The target was a DUF403 domain-containing protein from Pseudomonadota.

Target sequence: MLLGRTASGLYWMYRYIERAENTARIVDAGLRMALTRTSDAPAEWSSVLVSSGADDGYRQKYETYAADTVSDYLLRDRDNPSSVLSCIECARSNARMVRTALTREAWESVNGAWLAIRRALAQPIRASALPAILDEIKRETALILGSFYSTMLRNEIFNFAQIGAFVERADNTARILDVKYHLLLPSVSHVGTILDNYQWESILRCVAAHRSYRWVYDVQYKPMNIADYLILNGRMPRSLRYCYGRVVSSLEHLAKDYGVTHGCHETAAKIKQSLEDNTVERVFKSGLHEFLTDFIAKNNSLGLEIAQAYNFD

Starting minibinder sequence: MSEEARYLYRRFKAVLDFYEFHQGDNPEIARLLARYYRRLDAARTAAELKRVFDEFLREIYEF

Modelled complex:
């Protein structure tokens, strides 16, 4: 029971750290895209909310898409469970619960990030301060990851945290890509237009893939190339294939450490194998939306299987 | 170097090591990391280290 509670805390601590970074990256991408406009840019800020999964909650509080209210909601609003402040508070709460499993450096990095981010987000965000606030959030989350990487033994503690991080990252990449195909391209008249290219750039920025995409592919944003990169590229760190390489590797280490395999190990291996065996042409022929929806469901189901196998609660 | 600067150096280097592990196979990222390892090693004050690290994060975030 105590070990299951500890495993749960490590897993969720890193899920929340990853989620906080993802939300900050989505806001940063939205800010960069909005700055290219001559008017307020409600479409850009609506896209930010949809990409972060926060649009429904936002519309219950606000009637318009403005930079200040969207940034406030996504970064500091405690009613938003995916806000940066909510996520870092949850990460710190989990870290506190499992503090004896963490090195001093790892604990101090999470607690320090929480203190710094809480201070940075104490007041409503002025537009002039937003870039510096986003930089501070990126720095603090990077320092947590670096401290954990440099000071934690590569044992069960490390591997539960890694599974949490990469399950969350896979979910984020899949949802951002699915939002583009399902919600942001509502008509065929937008495909291949300037607006289509703008939306693809926004997505690549949301998953830290914009510059690296252009290095691997031509300068044009082609839907099949973007899907190939974000789903099937084994070297892109935020791709579904890369994430599942890490999830399977970490589960294999746990199976070795405990001397037992569970159904979740087989499930994760099947998901990984399906990504390795697939081609972008097959994904598009079967339907990209259907593929991504199915992946999100399987990733969530795997999270539940892991929780059951290791007695998270 | 002060004790604060040595502490920051270790923390910032650990982040570069993390990116090297996950993305070091990409030649563009390998070149970026090599440059920032050198710049981190050349820095002498806490302020210099923070400046170098913030510049690194801005560049790597663009990838």
């Amino acid at each position: 029971m105590l070990l299951g509670r500890t495993a749960s805390g490590l897993y969720w601590m890193y899920r929340y750290i990853e989620r906080a970074e993802n939300t900050a990256r989505i806001v940063d991408a939205g800010l960069r895209m909005a700055l290219t406009r001559t008017s307020d840019a409600p479409a850009e800020w609506s896209s930010v909310l949809v990409s972060s999964g926060a649009d429904d909650g936002y519309r219950q509080k606000y009637e318009t898409y403005a930079a200040d209210t969207v940034s406030d909601y996504l970064l500091r609003d405690r009613d938003n469970p995916s806000s940066v402040l909510s996520c870092i508070e949850c990460a710190r709460s989990n870290a506190r619960m499992v503090r004896t499993a963490l090195t001093r450096e790892a604990w101090e990095s999470v607690n320090g990030a929480w203190l710094a981010i809480r201070r940075a987000l104490a007041q409503p965000i002025r537009a002039s301060a937003l870039p510096a606030i986003l930089d501070e959030i990126k720095r603090e989350t990077a320092l947590i990851l670096g401290s954990f990487y440099s000071t934690m033994l590569r044992n069960e503690i490390f591997n539960f945290a890694q599974i949490g991080a990469f399950v969350e990252r896979a979910d984020n990449t899949a949802r951002i890509l699915d939002v583009k195909y399902h919600l942001l391209l509502p008509s065929v008249s937008h495909v291949g237009t300037i607006l289509d290219n703008y939306q693809w750039e926004s997505i690549l920025r949301c998953v830290a893939a914009h510059r690296s995409y252009r290095w691997v592919y031509d300068v044009q944003y082609k839907p099949m190339n973007i899907a190939d990169y974000l789903i099937l590229n084994g070297r892109m760190p935020r791709s579904l294939r890369y994430c599942y390489g890490r999830v399977v590797s970490s589960l294999e280490h746990l199976a070795k450490d405990y001397g037992v395999t569970h159904g979740c190990h087989e499930t994760a291996a099947k998901i990984k194998q399906s990504l390795e065996d697939n081609t972008v042409e097959r994904v598009f022929k079967s339907g990209l939306h259907e593929f991504l929806t199915d992946f999100i469901a399987k990733n969530n189901s795997l999270g539940l299987e892991i929780a059951q196998a290791y007695n998270f609660d | 170097m002060s004790e604060e600067a040595r502490y920051l150096y270790r923390r910032f280097k650990a982040v570069l090591d993390f990116y090297e592990f996950h993305q070091g196979d990409n030649p563009e990222i390998a070149r970026l990391l090599a440059r920032y390892y050198r710049r981190l090693d050349a820095a002498r004050t806490a302020a210099e280290l923070k400046r170098v690290f913030d510049e690194f994060l801005r560049e790597i975030y663009e990838f």

All structures and outcomes below were predicted by computer, and none was measured in the laboratory.

The binder's first mutant, p.Gln23Ile + p.Asn26Asp, sent computed binding down relative to the starting design, the initial reference. Gln23 in binder helix 1 had rested on target Pro237, while the loop residue Asn26 only grazed target Trp215 and Arg235. The mutant could not be placed reliably on the target, and neither substitution could be blamed alone.

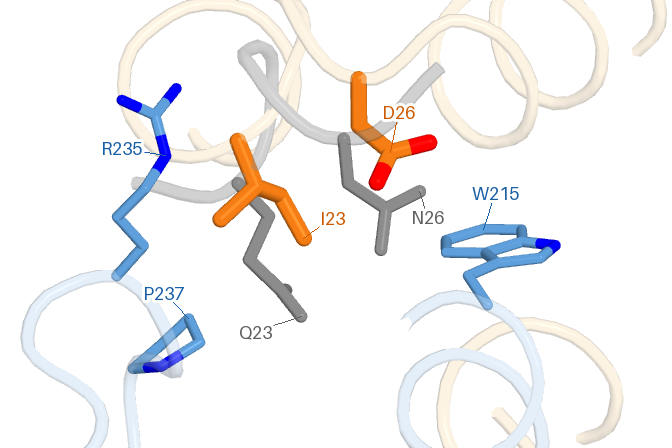
Substitutions p.Gln23Ile + p.Asn26Asp near target Trp215, Arg235 and Pro237, with old side chains gray, new ones orange and target residues blue. In every panel, a dashed line is a polar contact in that particular model; a bond that most other predictions lack is treated as absent in the text.

With p.Leu57Ile, computed binding went down. Leu57 in binder helix 3 had lain against target Arg139. Isoleucine branches closer to the backbone, which may have fitted poorly in this particular sequence, but there was no dependable complex to show it.

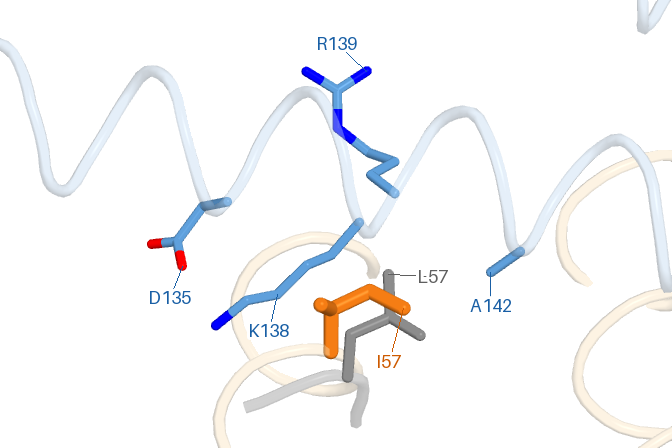
Substitution p.Leu57Ile beside target Asp135, Lys138, Arg139 and Ala142.

Substitution p.Phe63Arg lowered computed binding. The binder's terminal Phe63 had leaned on target Arg211 and formed backbone hydrogen bonds with target Ala209 and His210. The mutant's position was uncertain, though a new positive charge beside an arginine could plausibly have been repelled.

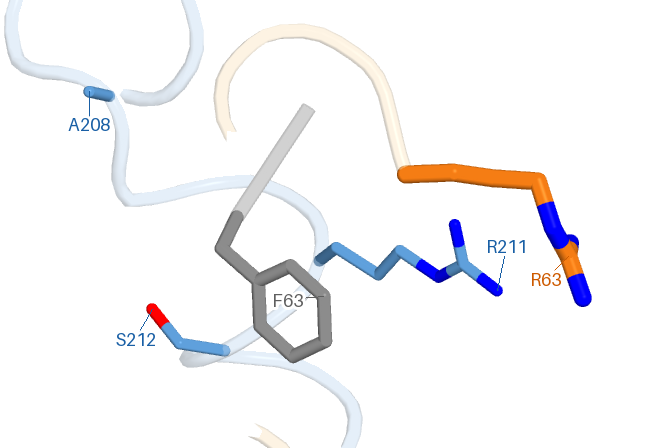
Substitution p.Phe63Arg, overlaid on the reference pose, with target Ala208, Arg211 and Ser212.

Computed binding fell with p.Arg11Trp. Arg11 in binder helix 1 had touched target Leu143, and no trustworthy arrangement emerged for the mutant. A rigid indole may have been harder to accommodate there than arginine's flexible chain.

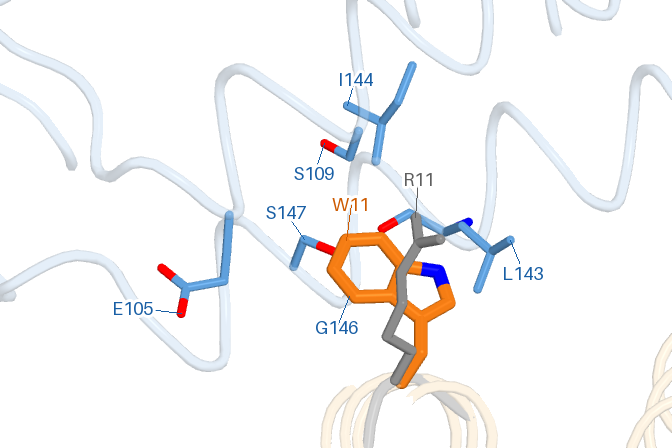
Substitution p.Arg11Trp, overlaid on the reference pose, near target Glu105, Leu143 and Ser147.

The p.Phe18Tyr mutant raised computed binding and became the reference. Its ring, in binder helix 1, kept phenylalanine's contacts with target Leu145 and Tyr149. Elsewhere, binder Arg11 gained a hydrogen bond to target Ser147 and binder Phe53 reached target Ala142, while binder Asp17 left target Tyr149. Tyrosine adds a hydroxyl without giving up aromatic packing, and the benefit may have come partly from these shifts around it.

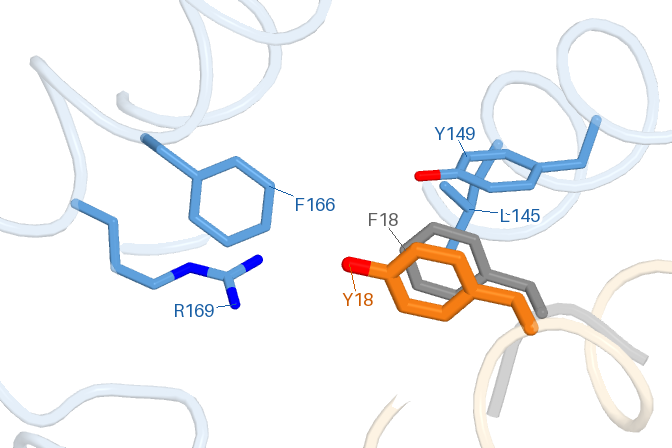
Substitution p.Phe18Tyr among target Leu145, Tyr149, Phe166 and Arg169.

After p.Tyr61Phe, computed binding dropped sharply. Tyr61 in binder helix 3 had nestled against target Arg25 and Lys138. Its hydroxyl may have helped this reference settle among charged neighbors, but the mutant gave no reliable structure to check.

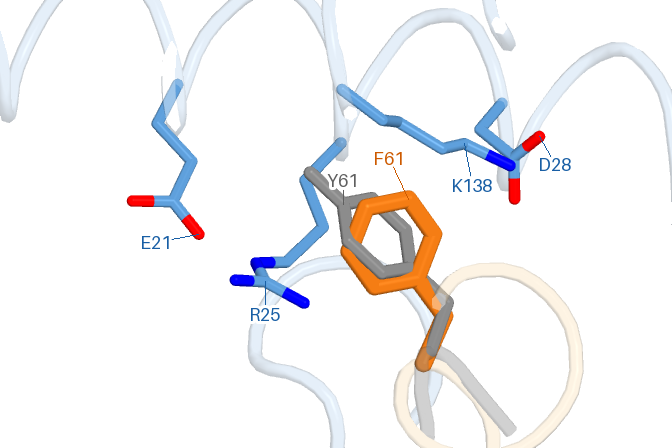
Substitution p.Tyr61Phe, overlaid on the reference pose, with target Glu21, Arg25, Asp28 and Lys138.

Made in the Tyr18 background, p.Leu57Ile moved computed binding up and was carried forward. Here binder Leu57 had contacted target Lys138, Arg139 and Ala142, and isoleucine kept Lys138 and Arg139. Binder Val15 and Phe53 gained contact with target Leu143, and binder Asp17 returned to target Tyr149, while binder Arg11 lost target Glu105 and Ser147. The same substitution had hurt the starting design, so its value depended on binder residue 18, perhaps through the way the helices sat together on the target.

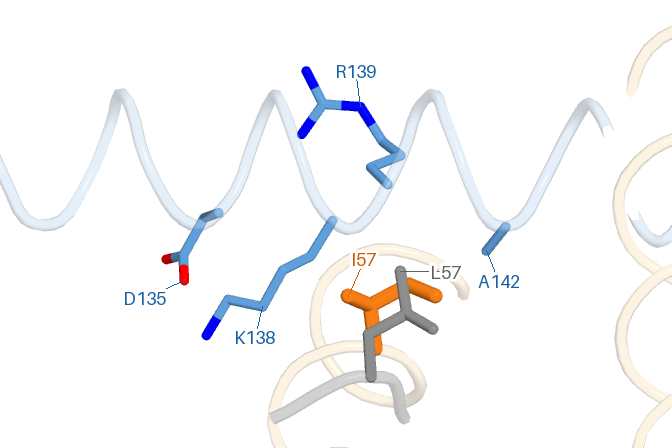
Substitution p.Leu57Ile with target Asp135, Lys138, Arg139 and Ala142.

Substitution p.Tyr18Glu drove computed binding far down. It removed the binder ring that had covered target Leu145 and Tyr149, and the complex was no longer well defined. A carboxylate is costly to shield from water and probably suited this hydrophobic patch poorly.

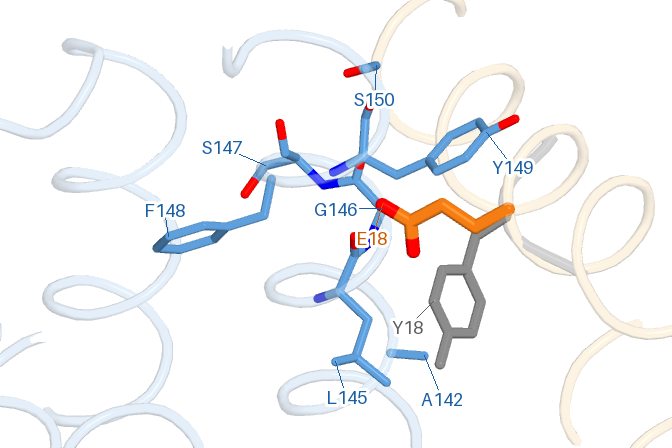
Substitution p.Tyr18Glu, overlaid on the reference pose, near target Leu145, Gly146 and Tyr149.

For p.Phe21Asp + p.Asp25Gln, computed binding went down steeply. Phe21 in binder helix 1 had bridged target Tyr149 and Arg246, whereas the loop residue Asp25 merely brushed target Arg235. Loss of the ring was a plausible cause, but this mutant had no clear placement and could not separate the two effects.

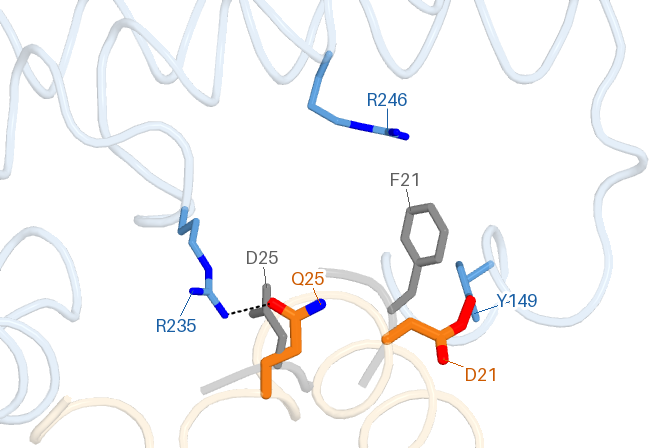
Substitutions p.Phe21Asp + p.Asp25Gln beside target Tyr149, Arg235 and Arg246.

Computed binding went up with p.Phe63Ser, which joined the reference. Binder Phe63 had made backbone hydrogen bonds to target Ala209, His210 and Arg211 and had rested on that arginine. Serine instead hydrogen-bonded to target Ser212 and touched target Trp215. Being small and uncharged, unlike the arginine tried earlier, it may have let the binder's tail find a better seat.

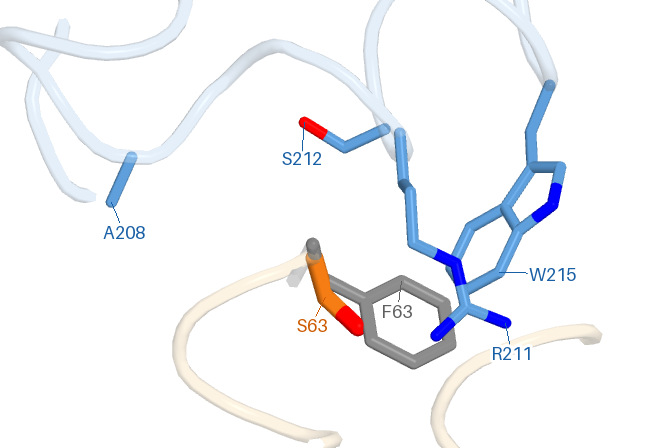
Substitution p.Phe63Ser near target Ala208, Arg211, Ser212 and Trp215.

The pair p.Phe12Tyr + p.Tyr61Phe lifted computed binding, and both substitutions were retained. Tyr12 in binder helix 1 met target Leu143 as phenylalanine had. Binder Phe61 stayed against target Glu21, Arg25 and Lys138 but lacked the hydrogen bond to Glu21 that Tyr61 made in the preceding reference. These contacts did not explain the gain. Because p.Tyr61Phe alone had been very damaging earlier, its acceptance may have depended on binder Tyr12, Ile57 or Ser63, and neither new substitution could take sole credit.

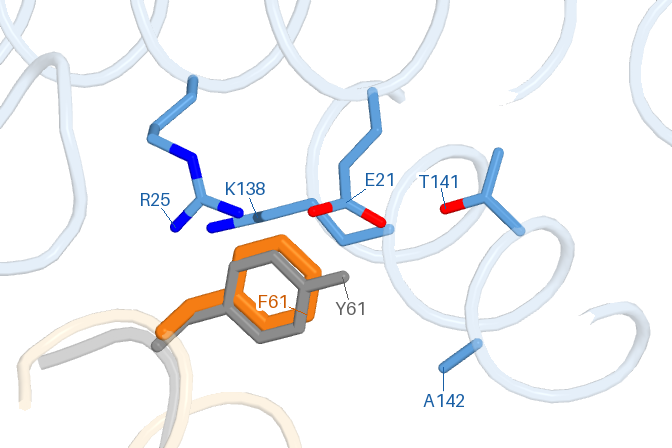
Substitution p.Tyr61Phe among target Glu21, Arg25 and Lys138.

With p.Gln23Asp, computed binding fell a long way. Binder residue 23 still touched target Pro237, but distant contacts changed. Binder Glu28 lost target Trp215, binder Glu59 lost its salt bridge to target Arg211, and binder Ser63 exchanged a backbone hydrogen bond with target Ser212 for one with His210. The shorter, charged side chain may have shifted the binder enough to disturb the wider interface.

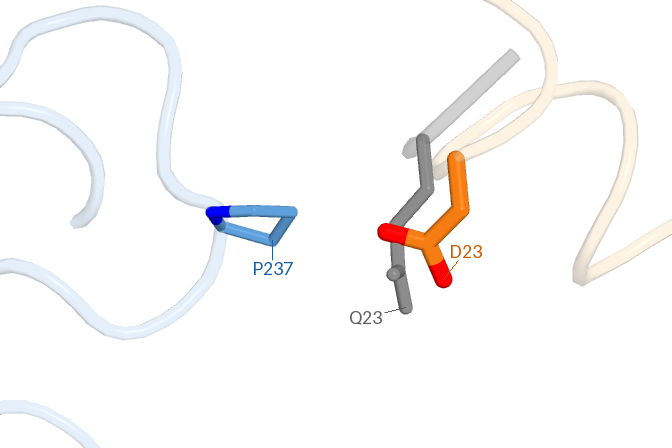
Substitution p.Gln23Asp next to target Pro237.

The p.Ala14Asp + p.Asp25Arg mutant showed a large decline in computed binding. Ala14 in binder helix 1 had sat against target Gly146, while binder Asp25 scarcely reached target Arg235. Glycine allows a neighboring helix to approach closely, probably leaving little room for aspartate. With two substitutions and an unresolved pose, that remained an inference.

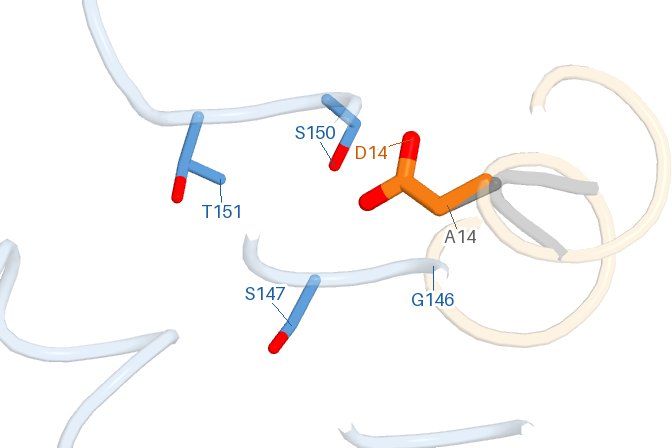
Substitution p.Ala14Asp, overlaid on the reference pose, with target Gly146, Ser147, Ser150 and Thr151.

Computed binding plunged with p.Arg11Met + p.Tyr18Met. Binder Arg11 had contacted target Leu143, and in this reference binder Tyr18 both lay on target Leu145 and Tyr149 and hydrogen-bonded to target Arg169. Methionine offers neither a ring nor a hydroxyl, which could account for the loss, although the change at position 11 may have contributed. No convincing complex was obtained.

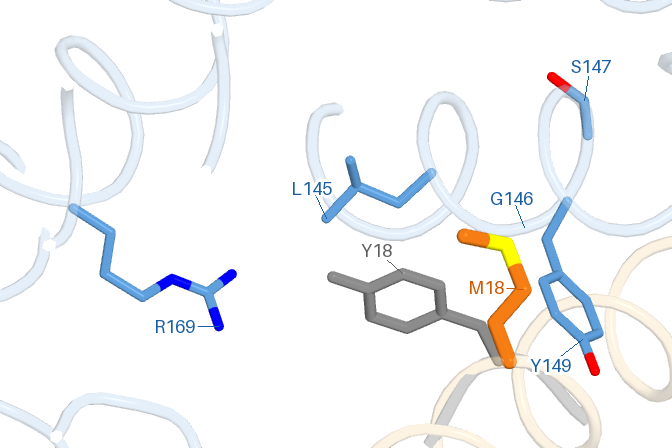
Substitution p.Tyr18Met, overlaid on the reference pose, near target Leu145, Tyr149 and Arg169.

On its own, p.Phe21Asp brought computed binding down. Where the binder's ring had pressed on target Tyr149 and Arg246, aspartate made hydrogen bonds with both and a salt bridge with Arg246. Binder His22 gained contact with target Tyr149 but lost its hydrogen bond to target Tyr242. Binder Asp25 gained a hydrogen bond with target Arg235, and binder Gln23 left target Pro237. The new polar interactions apparently did not repay the loss of the ring and its neighbors' contacts.

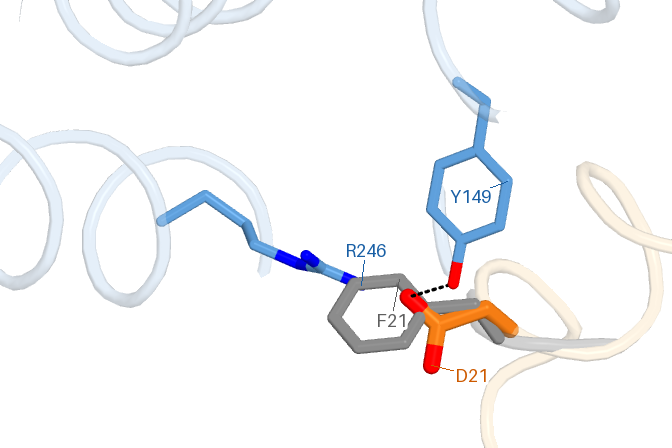
Substitution p.Phe21Asp beside target Tyr149 and Arg246.

Substitution p.Pro27Ile reduced computed binding. Pro27 in binder helix 2 had rested on target Trp215, whereas isoleucine found no lasting partner. Proline suits helix beginnings and fits well against aromatic rings, and either property may have mattered.

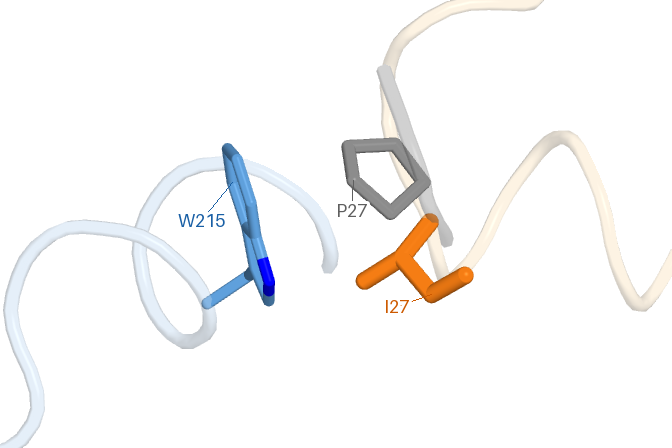
Substitution p.Pro27Ile near target Trp215.

The best design overall carried p.Phe12Tyr + p.Phe18Tyr + p.Leu57Ile + p.Tyr61Phe + p.Phe63Ser. Its computed binding was far above that of the start, and its interface was predicted with confidence.

Final sequence: MSEEARYLYRRYKAVLDYYEFHQGDNPEIARLLARYYRRLDAARTAAELKRVFDEFIREIFES

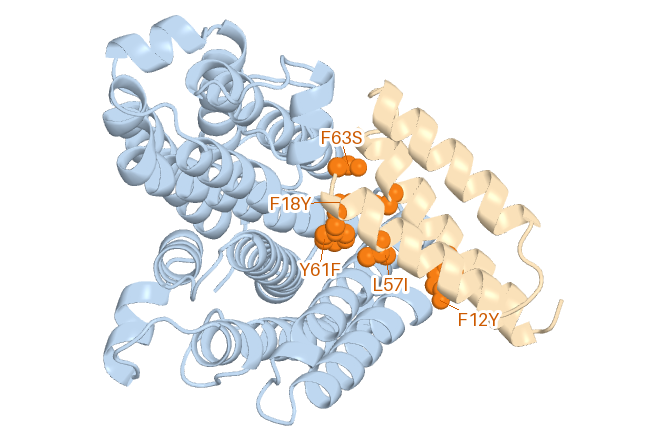
The whole final complex, with the target pale blue, the binder pale orange and side chains that differ from the start as orange spheres.

Against this target, the predictions favored a binder whose helix 1 laid mostly nonpolar surface along target Ala142 to Tyr149. Binder position 18 did best as tyrosine, reaching target Leu145, Tyr149 and Arg169, and position 21 preferred phenylalanine to aspartate, even with a salt bridge on offer. Binder Arg11, Tyr12, Val15 and Phe53 surrounded target Leu143, and binder position 14 probably needed to stay small opposite target Gly146. Further along, binder Gln23 was favored against target Pro237 and binder Pro27 against target Trp215.

In helix 3, binder Asp54, Arg58, Glu59 and Glu62 paired with target Arg139, Asp135, Arg211 and Arg32, respectively, though none was varied. The predictions favored a small, polar serine at the binder's end, but isoleucine at 57 and phenylalanine at 61 only in certain backgrounds. They argued against acidic residues at binder positions 18, 21 and 23, and probably 14, as well as tryptophan at 11, isoleucine at 27 and arginine at 63.